# Nanobody substitutions against a Geobacteraceae PAS domain

The target is a PAS domain-containing protein from Geobacteraceae, possibly one domain of a longer chain. Its site spans strands, helices and loops, mixing charged and hydrophobic side chains with exposed backbone.

Target sequence: MSVIEVSEEIRRNFHLFWDNFPSAVTLVYKDRTIVEANTVALQQGYPVGTKCVELGEKKHHAGCRANVALREKKGVREVGYYDFLDKVIDGYWVPLAGSEDLYVHFGIDITDYAADRMFPAKAGSECDSCSCSCG

Starting nanobody, the first lead: QVQLQESGGGLVQPGGSLRLSCAASGFTIGNAYMYWVRQAPEKGLEWVSVITPESGSTYYADSVKGRFTVSRDNAKNTLYLQMNSLKPEDAAQYYCAKVSYDSKTVLHFVRGQGTQVTVSS

Every structure and binding outcome here is computed, and none is measured. Numbering is sequential along each chain and follows no antibody scheme. Residues belong to the nanobody unless marked as the target's.

## Candidate 1

Q: Tyr35 in CDR1 lies against target Pro47 and hydrogen-bonds to target Val48's backbone. Val106 in CDR3 touches target Val3 and Glu5. Do Y35F and V106T together help or hurt?

A: They hurt predicted binding badly, leaving no reliable pose. Phenylalanine lacks the hydrogen-bonding hydroxyl and threonine is more polar than valine, so either could be responsible.

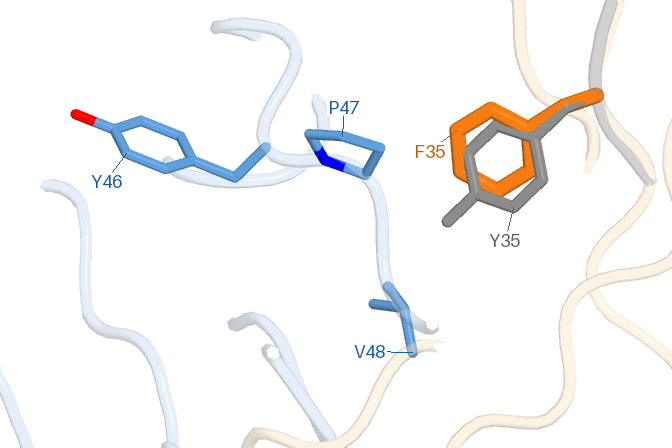
Y35F overlaid on the lead's pose near target Tyr46, Pro47 and Val48, with the old side chain gray, the new orange and target residues blue. Here and below, any dashes link polar atoms that lie close in one sampled model; only those that persist from model to model count as bonds in the text.

## Candidate 2

Q: Lys104 in CDR3 touches target Glu8, and its backbone hydrogen-bonds to target Arg11. Characterise the binding outcome of K104G.

A: Predicted binding is severely impaired, and the nanobody's placement becomes uncertain. Glycine can still make backbone bonds, so its flexibility may be the problem.

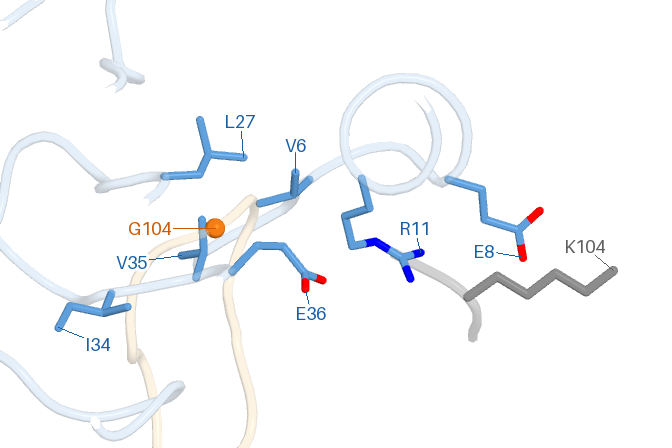
K104G overlaid near target Val6, Glu8, Arg11, Leu27 and Ile34 to Glu36.

## Candidate 3

Q: Tyr35 meets target Pro47 and Val48, while Lys104 meets target Glu8 and Arg11. Is binding diminished with Y35D and K104Y?

A: Yes, greatly, in the prediction, and no dependable complex emerges. Aspartate probably cannot replace the ring against target Pro47, though the two effects cannot be separated.

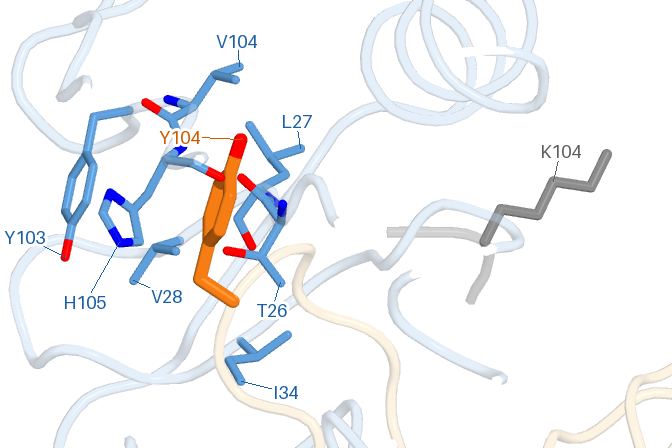
K104Y overlaid near target Thr26 to Val28, Ile34 and Tyr103 to His105.

## Candidate 4

Q: Tyr101 in CDR3 rests against target Val6 and Arg11 and hydrogen-bonds to target Val35's backbone. Does Y101E help or hurt?

A: It hurts modelled binding severely, with no convincing pose. A negative charge near target Arg11 apparently cannot make up for the ring and hydroxyl.

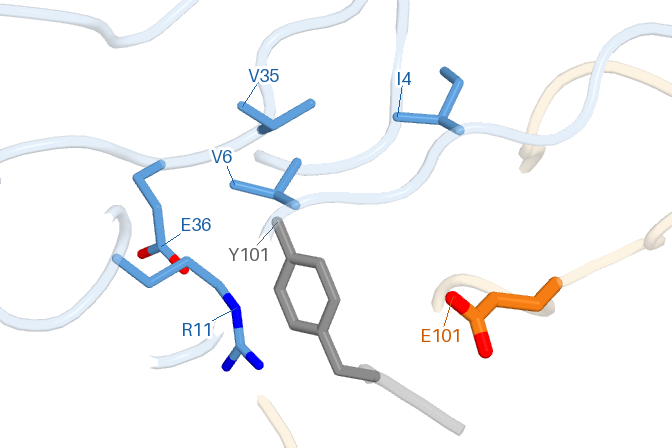
Y101E overlaid near target Ile4, Val6, Arg11, Val35 and Glu36.

## Candidate 5

Q: Tyr59 in CDR2 covers target helix residues Thr39, Leu42 and Gln43. Tyr101 engages target Val6, Arg11 and Val35. Characterise the outcome of Y59N with Y101I.

A: Computed binding is greatly impaired, and no pose is trustworthy. Removing both rings probably costs substantial packing, with each one's share unknown.

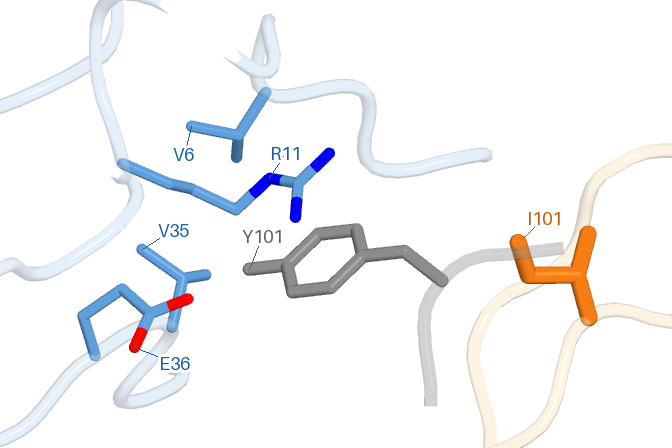
Y101I overlaid near target Val6, Arg11, Val35 and Glu36.

## Candidate 6

Q: Thr105 in CDR3 pairs backbone to backbone with target Val6. Is binding diminished in the T105N variant?

A: No; predicted binding is enhanced, and this becomes the current lead. Asn105 keeps the pairing, touches target Ser7 and hydrogen-bonds to target Arg11, probably helped by its amide's longer reach. Framework Leu45 gains a backbone bond to target Gly56. The improvement comes although Lys104 releases target Glu8 and Arg11, and Val106 releases target Glu5.

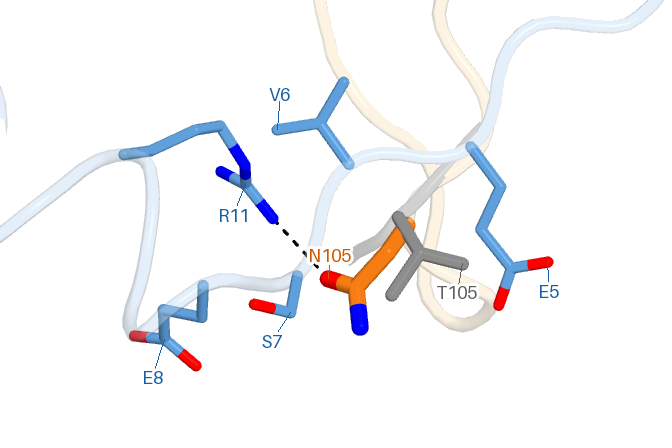
T105N beside target Glu5 to Glu8 and Arg11.

## Candidate 7

Q: Tyr59 now touches target Leu42 and Gln43, and Tyr101 still engages target Val6, Arg11 and Val35. Do Y59L and Y101P help or hurt?

A: Together they hurt predicted binding badly, leaving the pose unresolved. Both rings disappear and proline may distort CDR3, but neither substitution is isolated.

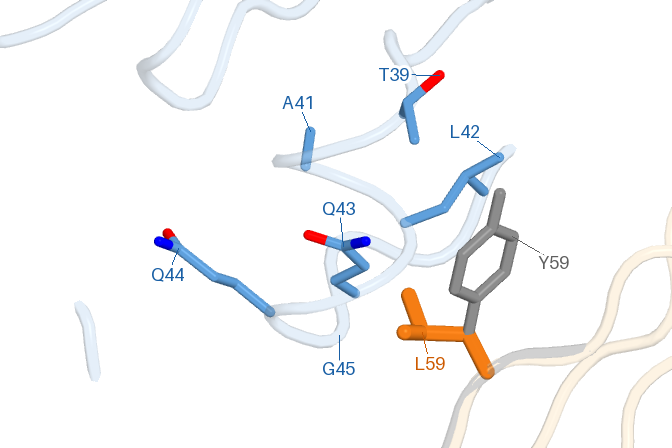
Y59L overlaid near target Thr39 and Ala41 to Gly45.

## Candidate 8

Q: Asn105 contacts target Val6, Ser7 and Arg11. Characterise the binding outcome of N105Y.

A: Modelled binding is impaired. Tyr105 keeps the backbone pairing and touches target Ser7 and Glu8, but loses the bond to target Arg11. Leu45 also leaves target Leu55 and Gly56, and Leu107 leaves target Val35. Threonine and tyrosine both miss the arginine, suggesting that this bond underlies asparagine's advantage.

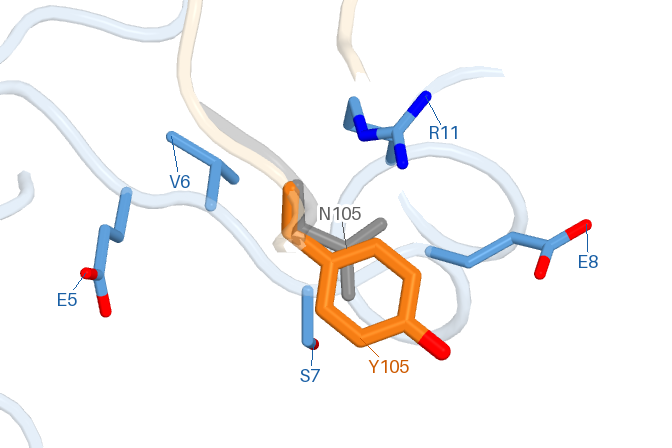
N105Y beside target Glu5 to Glu8 and Arg11.

## Candidate 9

Q: Tyr101 bridges target Val6, Arg11 and Val35. Is binding diminished in the Y101D variant?

A: Yes, predicted binding falls sharply, with no credible pose. Like glutamate, aspartate probably offers too little surface and puts charge beside hydrophobic valines.

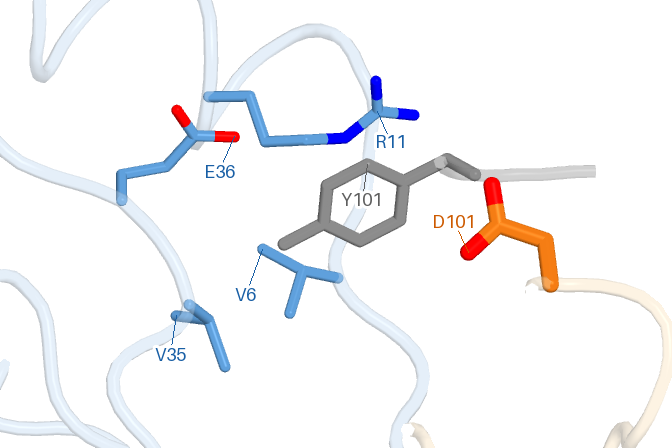
Y101D overlaid near target Val6, Arg11, Val35 and Glu36.

## Candidate 10

Q: Thr52 in CDR2 grazes target Leu42, and Val106 touches target Val3. Do T52R and V106R help or hurt?

A: They help predicted binding, and both join T105N in the current lead. Arg52 forms a salt bridge with target Asp19 and lies against target Leu42, while Arg106 contacts target Val3 and Glu5. Leu45 loses target Leu55 and Gly56, and Leu107 loses target Val35. Long, positive side chains plausibly suit these acidic neighbours, though neither substitution can be credited alone.

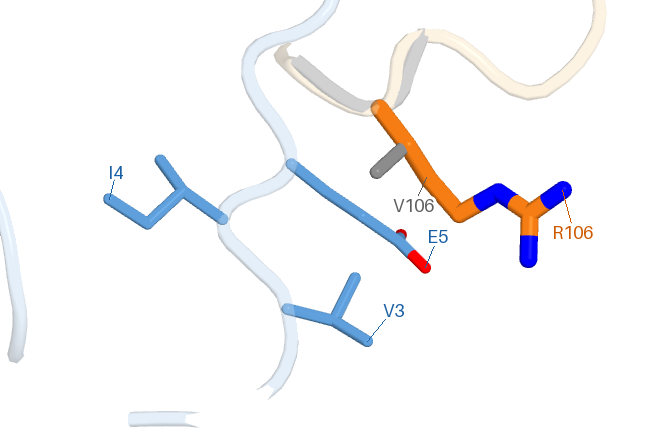
V106R beside target Val3, Ile4 and Glu5.

## Candidate 11

Q: In the current lead, Tyr59 spans target Thr39, Leu42 and Gln43. Characterise the binding outcome of Y59S.

A: Computed binding is impaired. Ser59 reaches only target Gln43 and seems too small to cover the helix face.

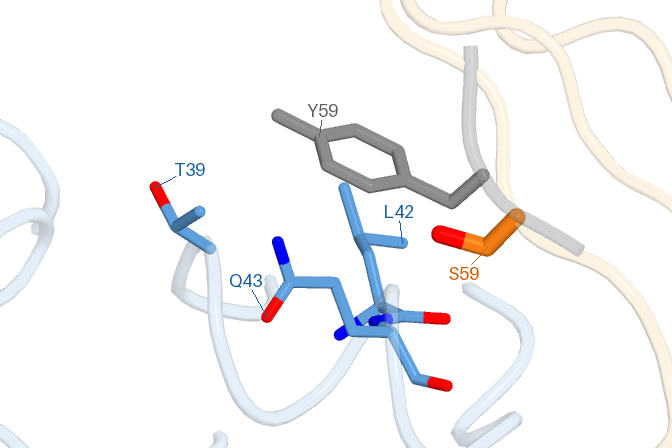
Y59S beside target Thr39, Leu42 and Gln43.

## Candidate 12

Q: Val50 in CDR2 only brushes target Leu42. Is binding diminished in the V50I variant?

A: Yes, it is predicted to be diminished. Ile50 makes the same marginal contact, so the contacts do not explain the loss.

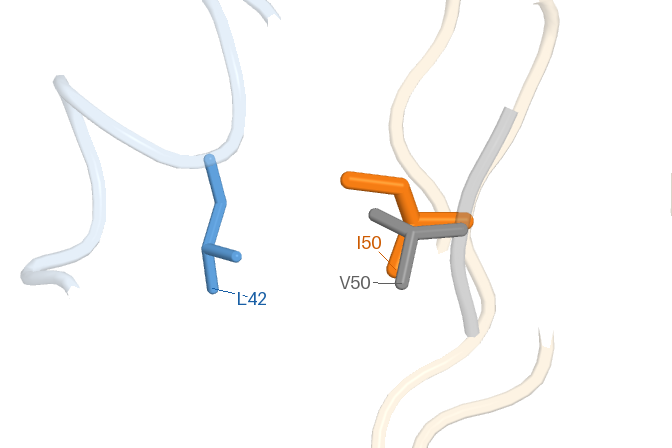
V50I beside target Leu42.

## Candidate 13

Q: Tyr59 lies across target Thr39, Leu42 and Gln43. Does Y59N alone help or hurt?

A: It hurts modelled binding greatly. Asn59 merely grazes target Gln43, Tyr33 loses target Val48, and Arg52 loses its salt bridge. These wider losses suggest that the tyrosine helps seat neighbouring residues.

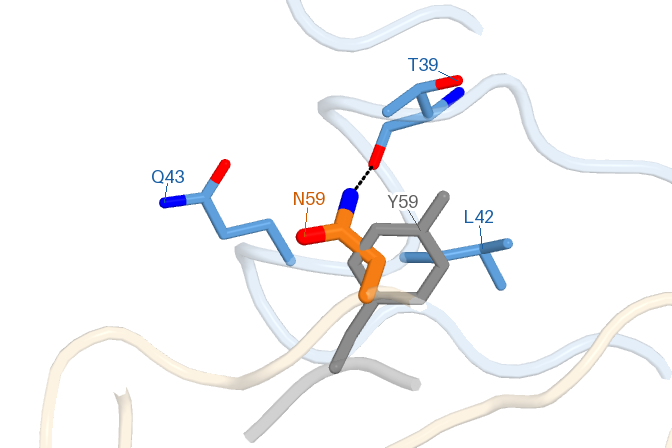
Y59N beside target Thr39, Leu42 and Gln43.

## Candidate 14

Q: Arg52 engages target Asp19 and Leu42, while Tyr59 covers the target helix. Characterise the outcome of R52S with Y59Q.

A: Predicted binding is severely impaired, without a reliable pose. Losing the salt bridge, the aromatic packing or both could account for it.

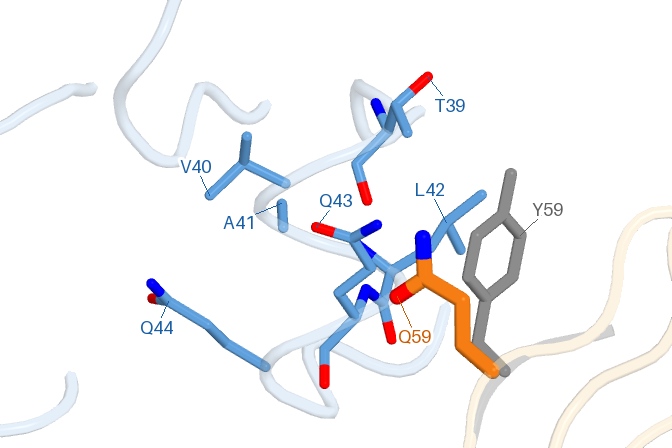
Y59Q overlaid near target Thr39 to Gln44.

## Candidate 15

Q: Tyr33 in CDR1 hydrogen-bonds to target Glu36 and touches target Leu42 and Val48. Is binding diminished in the Y33F variant?

A: Yes, computed binding is diminished. Phe33 holds no lasting contact, Arg52 loses its salt bridge and Tyr59 loses target Thr39, although Phe109 gains target Gly49. The hydroxyl probably anchors the ring.

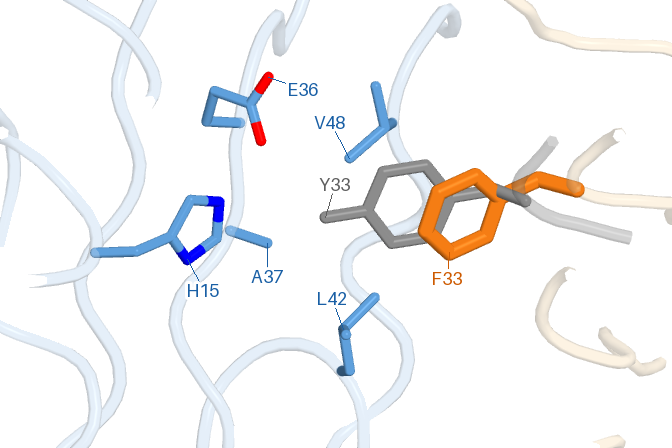
Y33F beside target His15, Glu36, Ala37, Leu42 and Val48.

## Candidate 16

Q: Val99 in CDR3 sits against target Val48 and Gly49. Does V99S help or hurt?

A: It helps predicted binding and is kept. Ser99 still touches target Val48 and now hydrogen-bonds to its backbone. Leu107 regains target Val35, and Phe109 gains target Gly49. A small hydroxyl likely suits this exposed loop backbone better than a branched hydrocarbon.

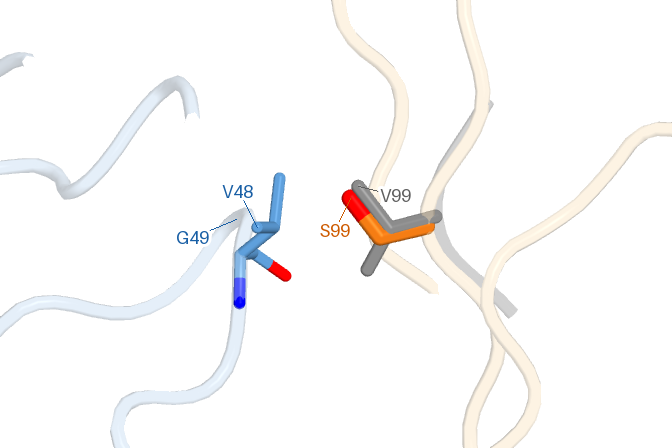
V99S beside target Val48 and Gly49.

## What the target wants

The best design carries T52R, V99S, T105N and V106R. Its predicted binding is far better than the start's, with moderate confidence in the modelled interface.

Final sequence: QVQLQESGGGLVQPGGSLRLSCAASGFTIGNAYMYWVRQAPEKGLEWVSVIRPESGSTYYADSVKGRFTVSRDNAKNTLYLQMNSLKPEDAAQYYCAKSSYDSKNRLHFVRGQGTQVTVSS

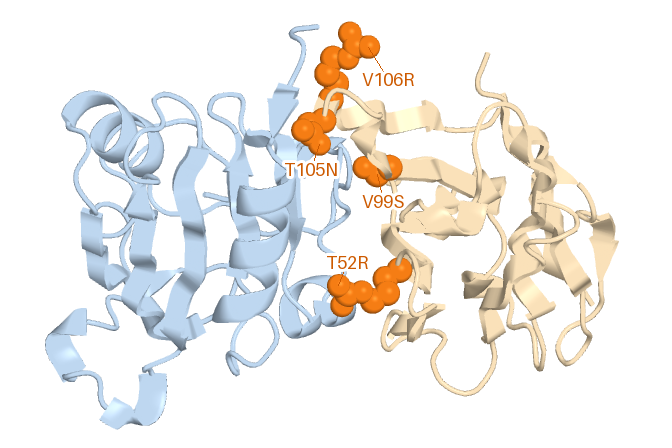
The final complex, with the target pale blue, the binder pale orange and side chains that differ from the start as orange spheres.

The predictions favor a set of tyrosines: Tyr33 bonding to target Glu36, Tyr59 covering the target helix, and Tyr101 against target Val6, Arg11 and Val35. Tyr35 engages target Pro47 and Val48, though it is never changed alone. Asn105 and Leu107 pair with the backbone of target Val6 and Ile4, while Leu45, Trp47 and Phe109 add contacts with target loops.

Around these, the predictions favor a small hydroxyl at position 99 for target Val48's backbone and an amide at 105 for target Arg11. Arginines at 52 and 106, near target Asp19 and Glu5, are favored as a pair.

They disfavor removing the hydroxyl at 33, isoleucine at 50, small polar residues at 59, acids at 101, glycine at 104 and tyrosine in place of Asn105.